Antibody Fv Mutations Against the XerC Core-Binding Domain

Target, the core-binding domain of the tyrosine recombinase XerC from Mycobacterium bovis: MQAILDEFDEYLALQCGRSVHTRRAYLGDLRSLFAFLADRGSSLDALTLSVLRSWLAATAGAGAARTTLARRTSAVKAFTAWAV

Starting antibody, heavy and light variable domains, each numbered sequentially from its first residue: VH: QVQLVQSGGEVKKPGASVKVSCKASGYRFLLRYISWVRQAPGQGLEWMGWIFPNSGRTNYEQKFQGRVTMTTDTSTGTAYMELRSLTSDDTAVYYCAREMQFIFVISPAGALDVWGQGTTVTVSS VL: DIQLTQSPDSLAVSLGERATINCKSSQSLYDSDNDEDLLAWYQQKPGQPPKLLIYWASNRASGVPDRFSGSGSGTDFTLTISSLQAEDVAVYYCQQSLGGIYTFGGGTKVDIK

Here is the predicted structure of the unmutated complex.
């Protein structure tokens, strides 16, 4: 997990020109998703739309703002698009 | 360009093993499933299993459980399929194929968008 | 295990006419986790690997001519070639991927009449 996140961070910095703030936020979002999967006895290979919706619902239930939900969606979108 | 290039054809005796390689290029290897599919002469397609290179997690078709091992070398972007205890029924063309990637989804949802050229394995007594 | 039955086993169609191939699954291919029917269609010409035509029942893969279309849901699926061309002579396979275990149909050979 950490190795793939390091590679994604490098991609964001070098090929996308993303700021340190954006990269830190995106990596934090992905670590939260990975922890959510791990708590369910799963890993990245179990990422489905249903899991994504559940993770975002848990994020909202913990009091996160709409902008945080949007950023988390964007982080996962960027990560899965990078994998394409 | 995206390619899967397989190792050359092999002739084996019953009871031997074969290991076919599949060199991937032109895309991010770690997060794309690789399936192995075989086709006996004049027959249809038969799925053998997949591997997720990031974790090394595999899922094998029941028929091949215990006889097949799928691995990857992530440093070279190469997938391998080893089939043991060969019989004449294992004579086939063996393909590797990459699974299509979807936004927001990494779970295996299984369309195979890029295929290797195939490796002919002949098992003769 | 999920079984896929293709029909017909072979068909001959005149150039420019419609070809219709059916695939029937022993159980629903709807995946509630991804809200899609996990059925794909492939074309295979002699001596070549299969080529993906349709994914998730109805989505055309990149570079596939628009004369190829997929339809259906649940257990019943159809591949349609709206105007058969000479280069469409091939064997066509359906494939399911529900639950991460893949199965292919037996194939349908399409020839020009």
């Amino acid at each position: 997990m950490q190795a793939i996140l390091d590679e994604f961070d490098e991609y964001l910095a070098l090929q996308c020109g993303r700021s340190v703030h954006t990269r830190r936020a995106y990596l934090g979002d992905l670590r939260s998703l990975f922890a959510f999967l791990a708590d369910r006895g799963s890993s990245l290979d179990a990422l489905t739309l249903s899991v994504l919706r559940s993770w975002l619902a848990a994020t909202a239930g913990a009091g996160a703002a709409r902008t945080t939900l949007a950023r988390r969606t964007s982080a996962v979108k960027a990560f899965t698009a990078w994998a394409v | 360009q995206v390619q899967l290039v397989q190792s050359g054809g092999e002739v084996k005796k019953p009871g031997a093993s074969v290991k076919v390689s599949c060199k991937a290029s032109g895309y991010r290897f770690l997060l794309r499933y690789i399936s192995w599919v075989r086709q006996a002469p004049g027959q249809g397609l038969e799925w053998m299993g997949w591997i997720f290179p990031n974790s090394g997690r595999t899922n094998y078709e029941q028929k091949f459980q215990g006889r097949v091992t799928m691995t990857t070398d992530t440093s070279t972007g190469t997938a391998y399929m080893e089939l043991r205890s060969l019989t004449s029924d294992d004579t086939a063309v063996y393909y590797c194929a990459r699974e299509m990637q979807f936004i927001f989804v990494i779970s295996p949802a299984g369309a195979l968008d890029v295929w290797g050229q195939g490796t002919t394995v002949t098992v003769s007594s | 295990d999920i079984q896929l039955t293709q029909s017909p086993d072979s068909l001959a169609v005149s150039l420019g006419e419609r070809a219709t191939i059916n695939c029937k699954s022993s159980q629903s291919l709807y995946d509630s986790d991804n809200d899609e029917d996990l059925l794909a269609w492939y074309q295979q010409k002699p001596g070549q690997p299969p080529k993906l035509l349709i994914y998730w029942a109805s989505n055309r893969a990149s570079g596939v001519p628009d004369r190829f279309s997929g339809s259906g849901s649940g257990t019943d699926f159809t591949l349609t070639i709206s105007s058969l061309q000479a280069e469409d002579v091939a064997v066509y396979y359906c494939q399911q991927s529900l639950g991460g275990i893949y199965t292919f149909g037996g194939g349908t050979k399409v020839d020009i009449k």

All structures and binding outcomes below were computed, not measured, and would need experiments to confirm them.

Trial 1. The first mutant combined asparagine 54 to leucine (CDR-H2) with alanine 111 to proline (CDR-H3), both in the heavy chain. It ranked higher than the starting antibody, so both mutations were carried forward in a new reference. Heavy Asn54 had only grazed target Ile4; Leu54 lightly touched target Met1 and Leu44 instead. Position 111 had no lasting target contact before or after. Leucine's nonpolar side chain probably suits those nonpolar neighbors better than asparagine's polar one, but the two mutations were not separated.

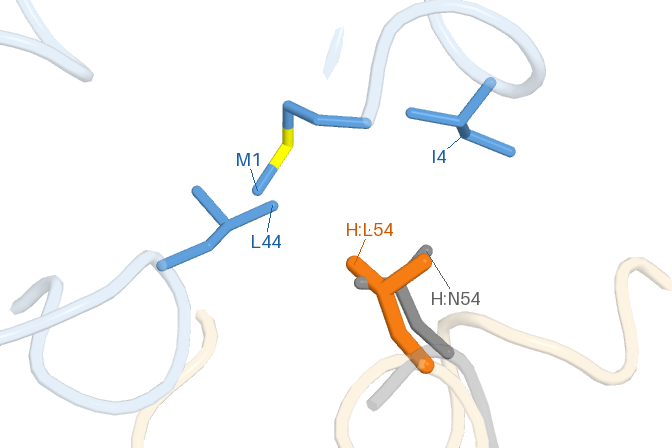
Close-up of heavy asparagine 54 to leucine, with the old side chain in gray, the new one in orange and target residues Met1, Ile4 and Leu44 in blue. Here and below, any dashes link polar atoms that lie close in one sampled model; only those that persist from model to model count as bonds in the text.

Trial 2. Next came two heavy-chain mutations, leucine 31 to phenylalanine (CDR-H1) and glutamine 101 to arginine (CDR-H3). This mutant scored far below the reference, which was retained. In the reference, heavy Leu31 rested against target Ile4, Trp82 and Ala83, and heavy Gln101 against target Ala83 and Val84. The model gave no trustworthy placement for the mutant, so its contacts cannot be read. Arginine's charge may fit poorly beside nonpolar Ala83 and Val84, though either mutation could be responsible.

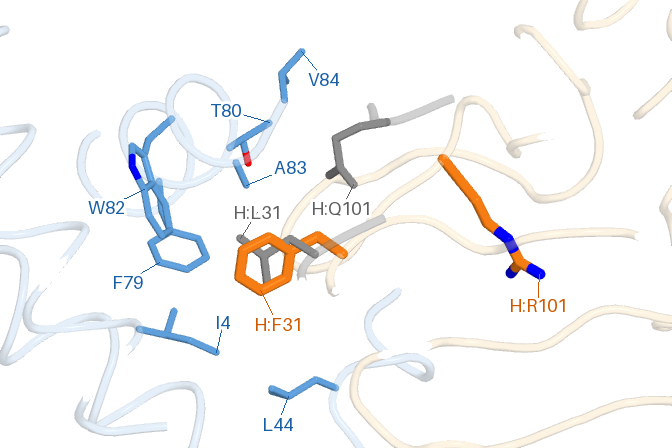
Close-up of heavy leucine 31 to phenylalanine and glutamine 101 to arginine, with target residues Ile4, Leu44, Phe79, Thr80, Trp82, Ala83 and Val84.

Trial 3. Here heavy phenylalanine 104 to tyrosine was tested alone in CDR-H3. It ranked level with the reference and was not adopted. Phe104 lay against target Leu49, Leu52, Thr73, Val76 and Lys77, while its backbone hydrogen-bonded to target Thr80. Tyr104 kept all of this except the Val76 contact. Tyrosine is also large and aromatic, which probably explains why so little changed.

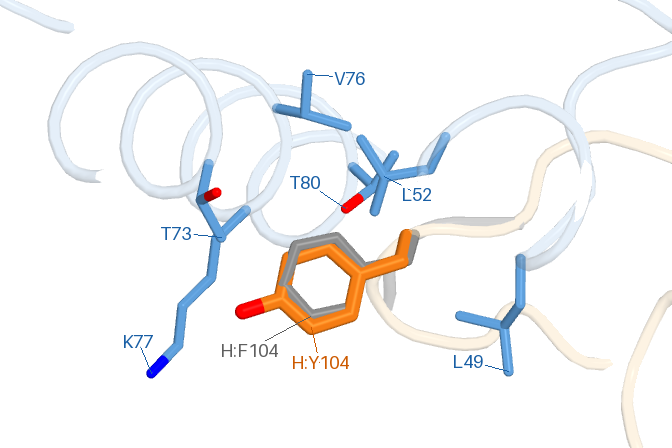
Close-up of heavy phenylalanine 104 to tyrosine, with target residues Leu49, Leu52, Thr73, Val76, Lys77 and Thr80.

Trial 4. This mutant carried heavy arginine 57 to tyrosine (CDR-H2) and heavy phenylalanine 102 to threonine (CDR-H3). The pair was predicted to destabilize the complex severely, and the reference stood. Arg57 had formed a salt bridge with target Asp45; Phe102 had only brushed target Thr80. No reliable pose was found for the mutant. Tyrosine has no positive charge to pair with Asp45, a likely part of the loss, although the threonine mutation cannot be excluded.

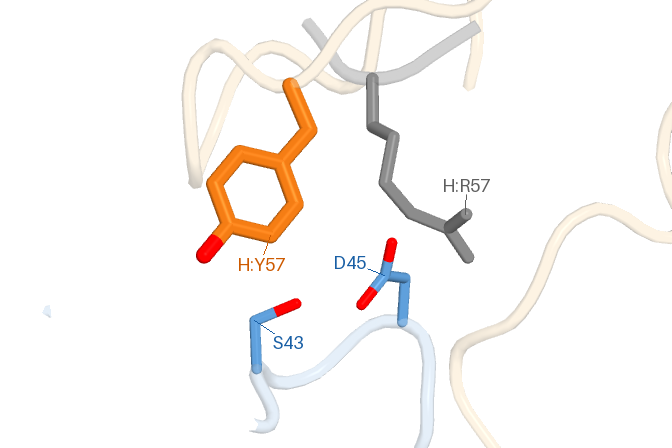
Close-up of heavy arginine 57 to tyrosine, with target residues Ser43 and Asp45.

Trial 5. Heavy leucine 31 to phenylalanine was tried again, now with heavy serine 107 to valine (CDR-H3). The mutant scored about the same as the reference, which remained in place. Phe31 kept Leu31's contacts with target Ile4, Trp82 and Ala83 and added Leu44 and Phe79. Ser107 had hydrogen-bonded to the backbone of target Leu47 through both its backbone and its side chain, and had touched target Ala46; Val107 lost all of that and met target Thr48. The wider nonpolar contact of Phe31 may have offset the lost hydrogen bonds.

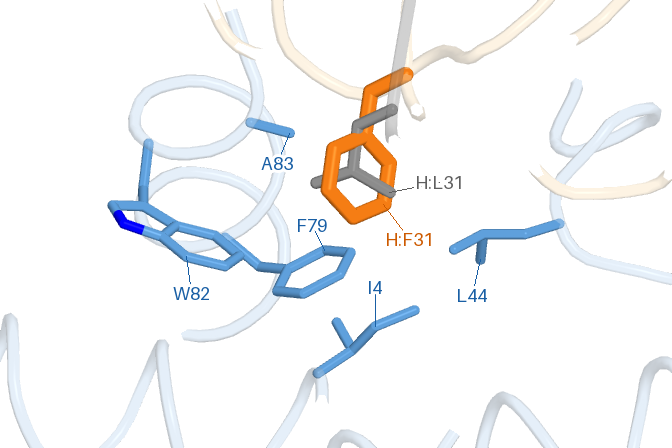
Close-up of heavy leucine 31 to phenylalanine, with target residues Ile4, Leu44, Phe79, Trp82 and Ala83.

Trial 6. One mutation fell in each chain: heavy isoleucine 106 to arginine (CDR-H3) and light aspartate 33 to proline (CDR-L1). Together they were expected to hurt binding badly, and neither was kept. Heavy Ile106 had nestled against target Leu44, Leu47 and Thr80, with a backbone-to-backbone hydrogen bond to Leu47. Light Asp33 had touched target Thr48 and Ser50 and shared a backbone-to-backbone hydrogen bond with Ser50. The mutant had no dependable pose. A charged arginine probably suits the two leucines poorly, but the proline may also have contributed.

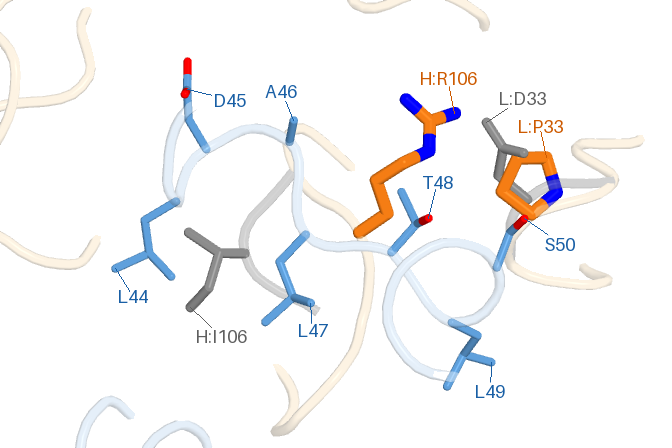
Close-up of heavy isoleucine 106 to arginine and light aspartate 33 to proline, with the variant laid onto the earlier design's pose and target residues Leu44, Asp45, Ala46, Leu47, Thr48, Leu49 and Ser50.

Trial 7. Heavy tyrosine 33 to asparagine (CDR-H1) was paired with heavy glutamine 101 to glutamate (CDR-H3). The mutant ranked far worse, leaving the reference unchanged. Tyr33's side chain had hydrogen-bonded to the backbone of target Asp45, while Gln101 had sat against target Ala83 and Val84. Again the model could not place the mutant convincingly. Asparagine is much smaller than tyrosine and may not reach Asp45, but the effect of the new negative charge at 101 was not isolated.

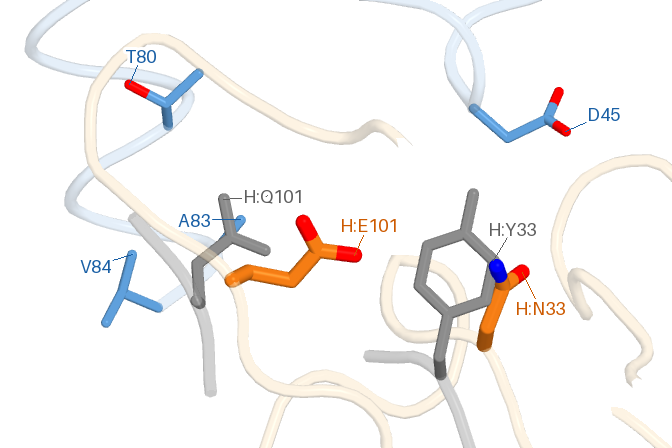
Close-up of heavy tyrosine 33 to asparagine and glutamine 101 to glutamate, with target residues Asp45, Thr80, Ala83 and Val84.

Trial 8. Two asparagines entered CDR-H3, through heavy glutamine 101 to asparagine and heavy serine 107 to asparagine. The result was essentially a tie, and the reference did not change. Asn101 still touched target Val84, and its side chain hydrogen-bonded to the backbone of target Ala83. Asn107 gave up Ser107's hydrogen bonds to Leu47 and its contact with Ala46, touching target Thr48 instead. Elsewhere, the side chain of heavy Ser55 gained a hydrogen bond to target Asp45. These gains and losses may simply have balanced.

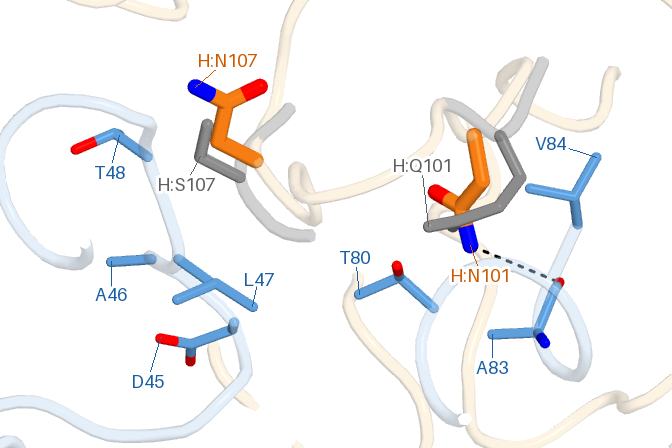
Close-up of heavy glutamine 101 to asparagine and serine 107 to asparagine, with target residues Asp45, Ala46, Leu47, Thr48, Thr80, Ala83 and Val84.

Trial 9. A single mutation, heavy valine 105 to alanine, trimmed a side chain in CDR-H3. It was predicted to leave stability nearly unchanged, and valine stayed in the reference. Val105 had made only slight contact with target Leu47, Leu49 and Thr80; Ala105 made similarly slight contact with Leu47, Thr48 and Thr80. Both residues are nonpolar, and so faint a contact probably left little to lose.

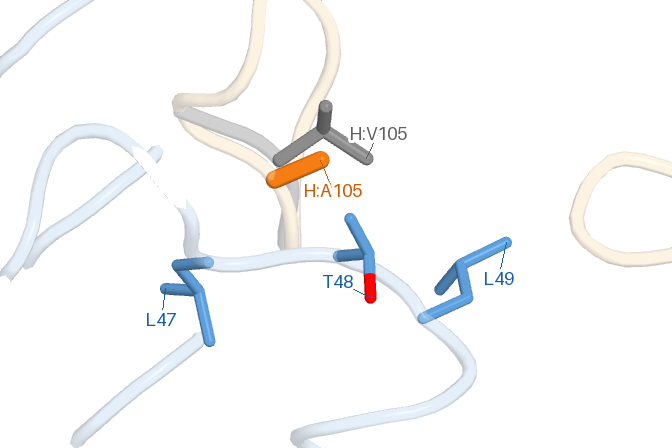
Close-up of heavy valine 105 to alanine, with target residues Leu47, Thr48 and Leu49.

Trial 10. In CDR-H1, heavy leucine 30 to isoleucine was tested by itself. The mutant ranked on a par with the reference and was set aside. Both side chains merely skimmed target Ile4. Leucine and isoleucine have the same size and are equally free of charge, which probably accounts for the tie.

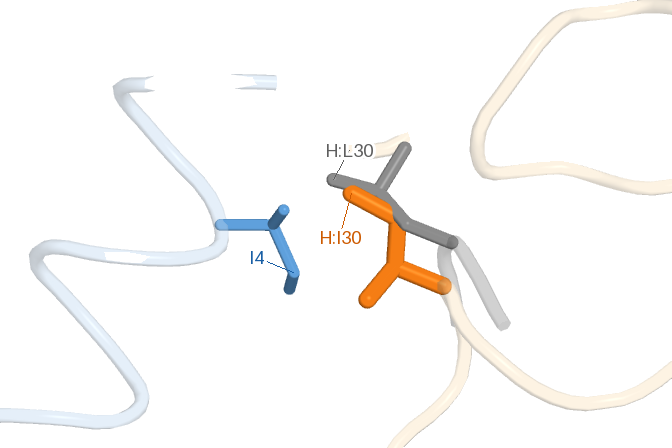
Close-up of heavy leucine 30 to isoleucine, with target residue Ile4.

Trial 11. The next pair was heavy phenylalanine 52 to tyrosine (CDR-H2) and heavy proline 108 to arginine (CDR-H3). It scored below the reference, so neither mutation was taken up. Tyr52 kept Phe52's contact with target Asp45. Pro108 had lightly touched the same Asp45, whereas Arg108 made no lasting target contact. Other contacts shifted in both directions, and they do not show which mutation did the harm.

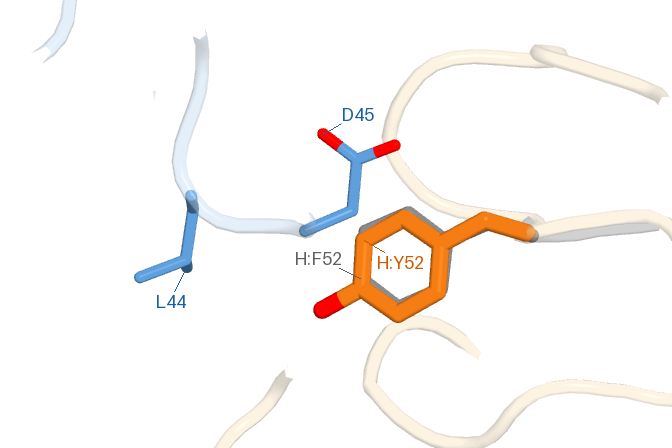
Close-up of heavy phenylalanine 52 to tyrosine, with target residues Leu44 and Asp45.

Trial 12. Heavy leucine 31 to phenylalanine now appeared without a partner. Alone, it was expected to hurt binding, and Leu31 was retained. Phe31 held target Ile4, Trp82 and Ala83 and added Phe79, so its own contacts do not explain the drop. Two comparisons help. With valine at 107 the same mutation had tied, so that partner may have compensated. With arginine at 101 the pose had been lost, which Phe31 alone did not cause.

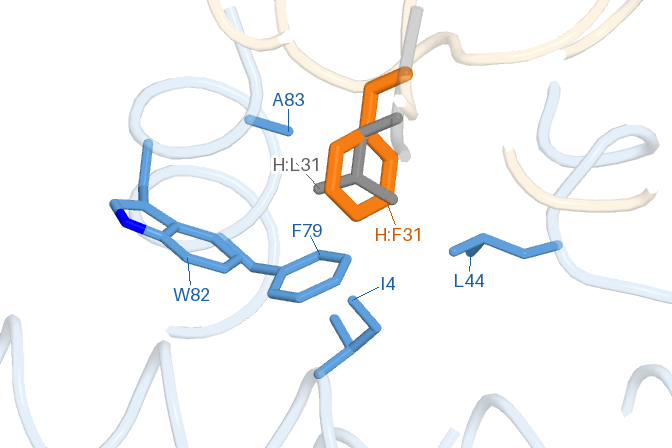
Close-up of heavy leucine 31 to phenylalanine as a single mutation, with target residues Ile4, Leu44, Phe79, Trp82 and Ala83.

Trial 13. Light asparagine 59 to threonine was a single mutation in CDR-L2. It ranked better than the reference and was carried forward, joining heavy Leu54 and Pro111. Neither Asn59 nor Thr59 had a lasting target contact. Heavy Val105 did gain contact with target Leu49, but the same gain had appeared in mutants that scored no better. The contacts therefore leave this improvement unexplained.

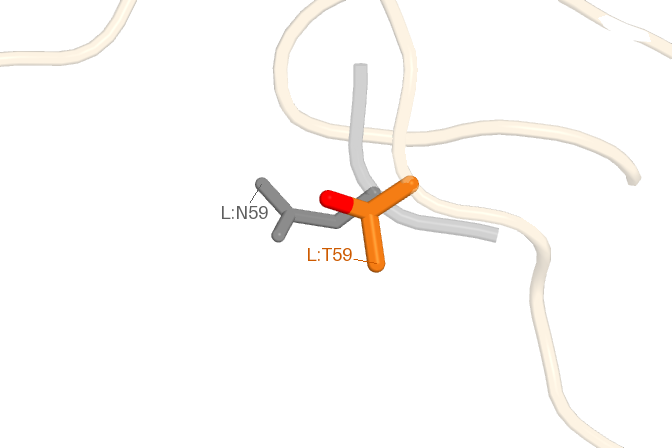
Close-up of light asparagine 59 to threonine, where no target residue is close enough to be drawn.

Trial 14. Heavy leucine 31 to valine tested a smaller side chain in CDR-H1. The mutant ranked lower, and the reference kept its leucine. Val31 still met target Ile4 and Ala83 but no longer touched Trp82. Valine is shorter than leucine, which probably cost it that contact.

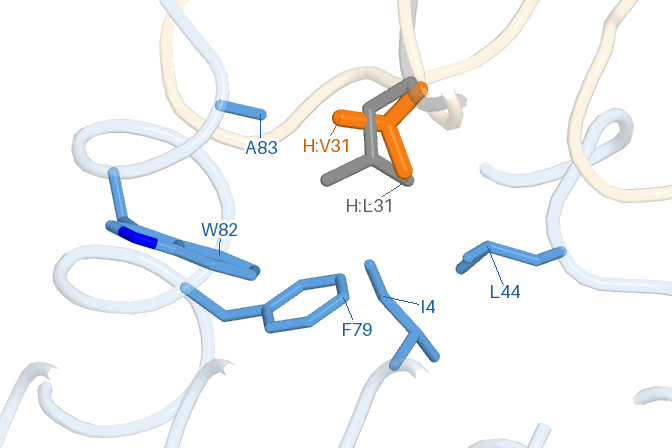
Close-up of heavy leucine 31 to valine, with target residues Ile4, Leu44, Phe79, Trp82 and Ala83.

Trial 15. Two CDR-H3 positions changed together: heavy phenylalanine 104 to valine and heavy serine 107 to leucine. The pair scored far below the reference and was dropped. Phe104 had covered target Leu49, Leu52, Thr73, Val76 and Lys77, and Ser107 had hydrogen-bonded to the backbone of Leu47. No credible pose emerged for the mutant. Valine lacks phenylalanine's bulk and aromatic ring, so it probably fills that site poorly, though Leu107 may share the blame.

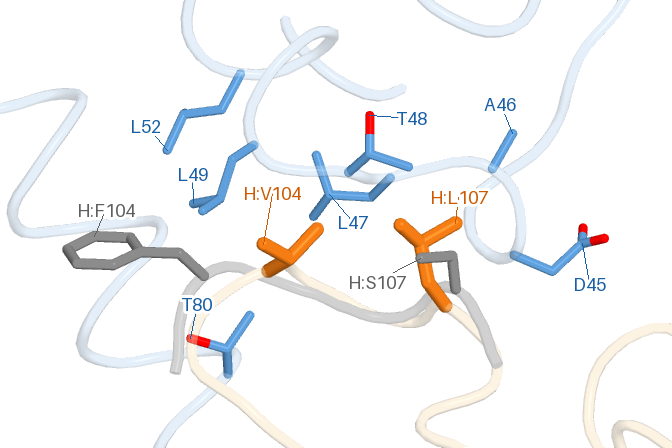
Close-up of heavy phenylalanine 104 to valine and serine 107 to leucine, with the variant laid onto the earlier design's pose and target residues Asp45, Ala46, Leu47, Thr48, Leu49, Leu52 and Thr80.

Trial 16. Heavy isoleucine 103 to proline was made alone in CDR-H3. It was predicted to destabilize the complex strongly, and isoleucine stayed. Ile103 had lain against target Lys77 and Ala81; Pro103 only grazed Thr80. Proline's smaller side chain probably could not replace isoleucine's nonpolar contact.

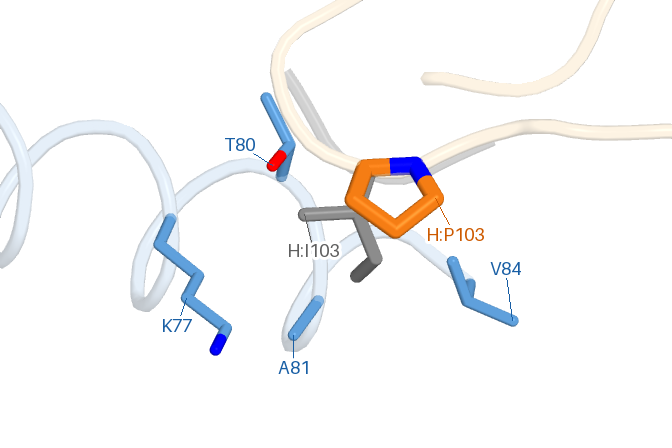
Close-up of heavy isoleucine 103 to proline, with target residues Lys77, Thr80, Ala81 and Val84.

Trial 17. This mutant joined heavy glutamate 99 to isoleucine (CDR-H3) with light glutamate 36 to lysine (CDR-L1). It ranked above the reference, and both mutations were adopted. Neither position had a lasting target contact before or after. Heavy Tyr33 gained contact with target Asp45 and heavy Ser55 a side-chain hydrogen bond to it, while heavy Gln101 lost its contacts with Ala83 and Val84. Similar shifts had accompanied ties, so the contacts do not explain the gain, nor can it be assigned to either mutation.

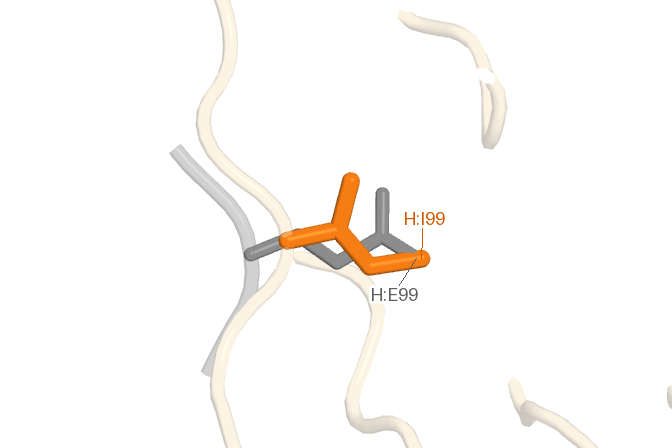
Close-up of heavy glutamate 99 to isoleucine, where no target residue is close enough to be drawn.

The overall best was this last reference, with heavy Leu54, Ile99 and Pro111 and light Lys36 and Thr59; it ranked far better than the starting antibody: VH: QVQLVQSGGEVKKPGASVKVSCKASGYRFLLRYISWVRQAPGQGLEWMGWIFPLSGRTNYEQKFQGRVTMTTDTSTGTAYMELRSLTSDDTAVYYCARIMQFIFVISPAGPLDVWGQGTTVTVSS VL: DIQLTQSPDSLAVSLGERATINCKSSQSLYDSDNDKDLLAWYQQKPGQPPKLLIYWASTRASGVPDRFSGSGSGTDFTLTISSLQAEDVAVYYCQQSLGGIYTFGGGTKVDIK

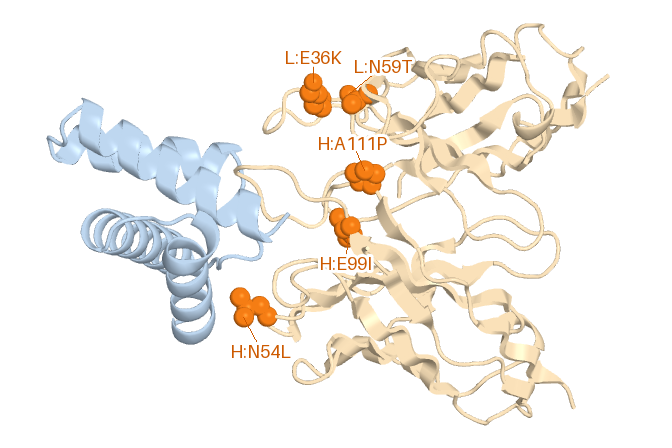
The whole final complex, with the target in pale blue, the binder in pale orange and the side chains that differ from the start as orange spheres.

What does this target want from a binder? The predictions favor nonpolar side chains of fitting size in the heavy chain. Position 31 wants leucine against target Ile4, Trp82 and Ala83: valine alone and phenylalanine alone both ranked lower. Position 103 wants isoleucine beside Lys77 and Ala81, and proline should be avoided there. Position 104 wants a large aromatic residue, since tyrosine matched phenylalanine; valine failed only in a pair, so that warning is less certain.

Around target Asp45, the predictions favor keeping heavy Arg57 for its opposite charge and Tyr33 for its hydrogen bond, although both were tested only alongside other mutations. The same doubt applies to keeping Ile106 and light Asp33, and to avoiding charge at heavy 101. Some positions are more forgiving: isoleucine at 30 and alanine at 105 each tied. Position 107 tolerated valine or asparagine in pairs that tied, so its hydrogen bonds to Leu47 do not look essential.

Finally, positions away from the interface deserve attention. Threonine at light 59 was expected to help by itself, and the pair at heavy 99 and light 36 was too, all without touching the target. Contacts alone would not have pointed to them.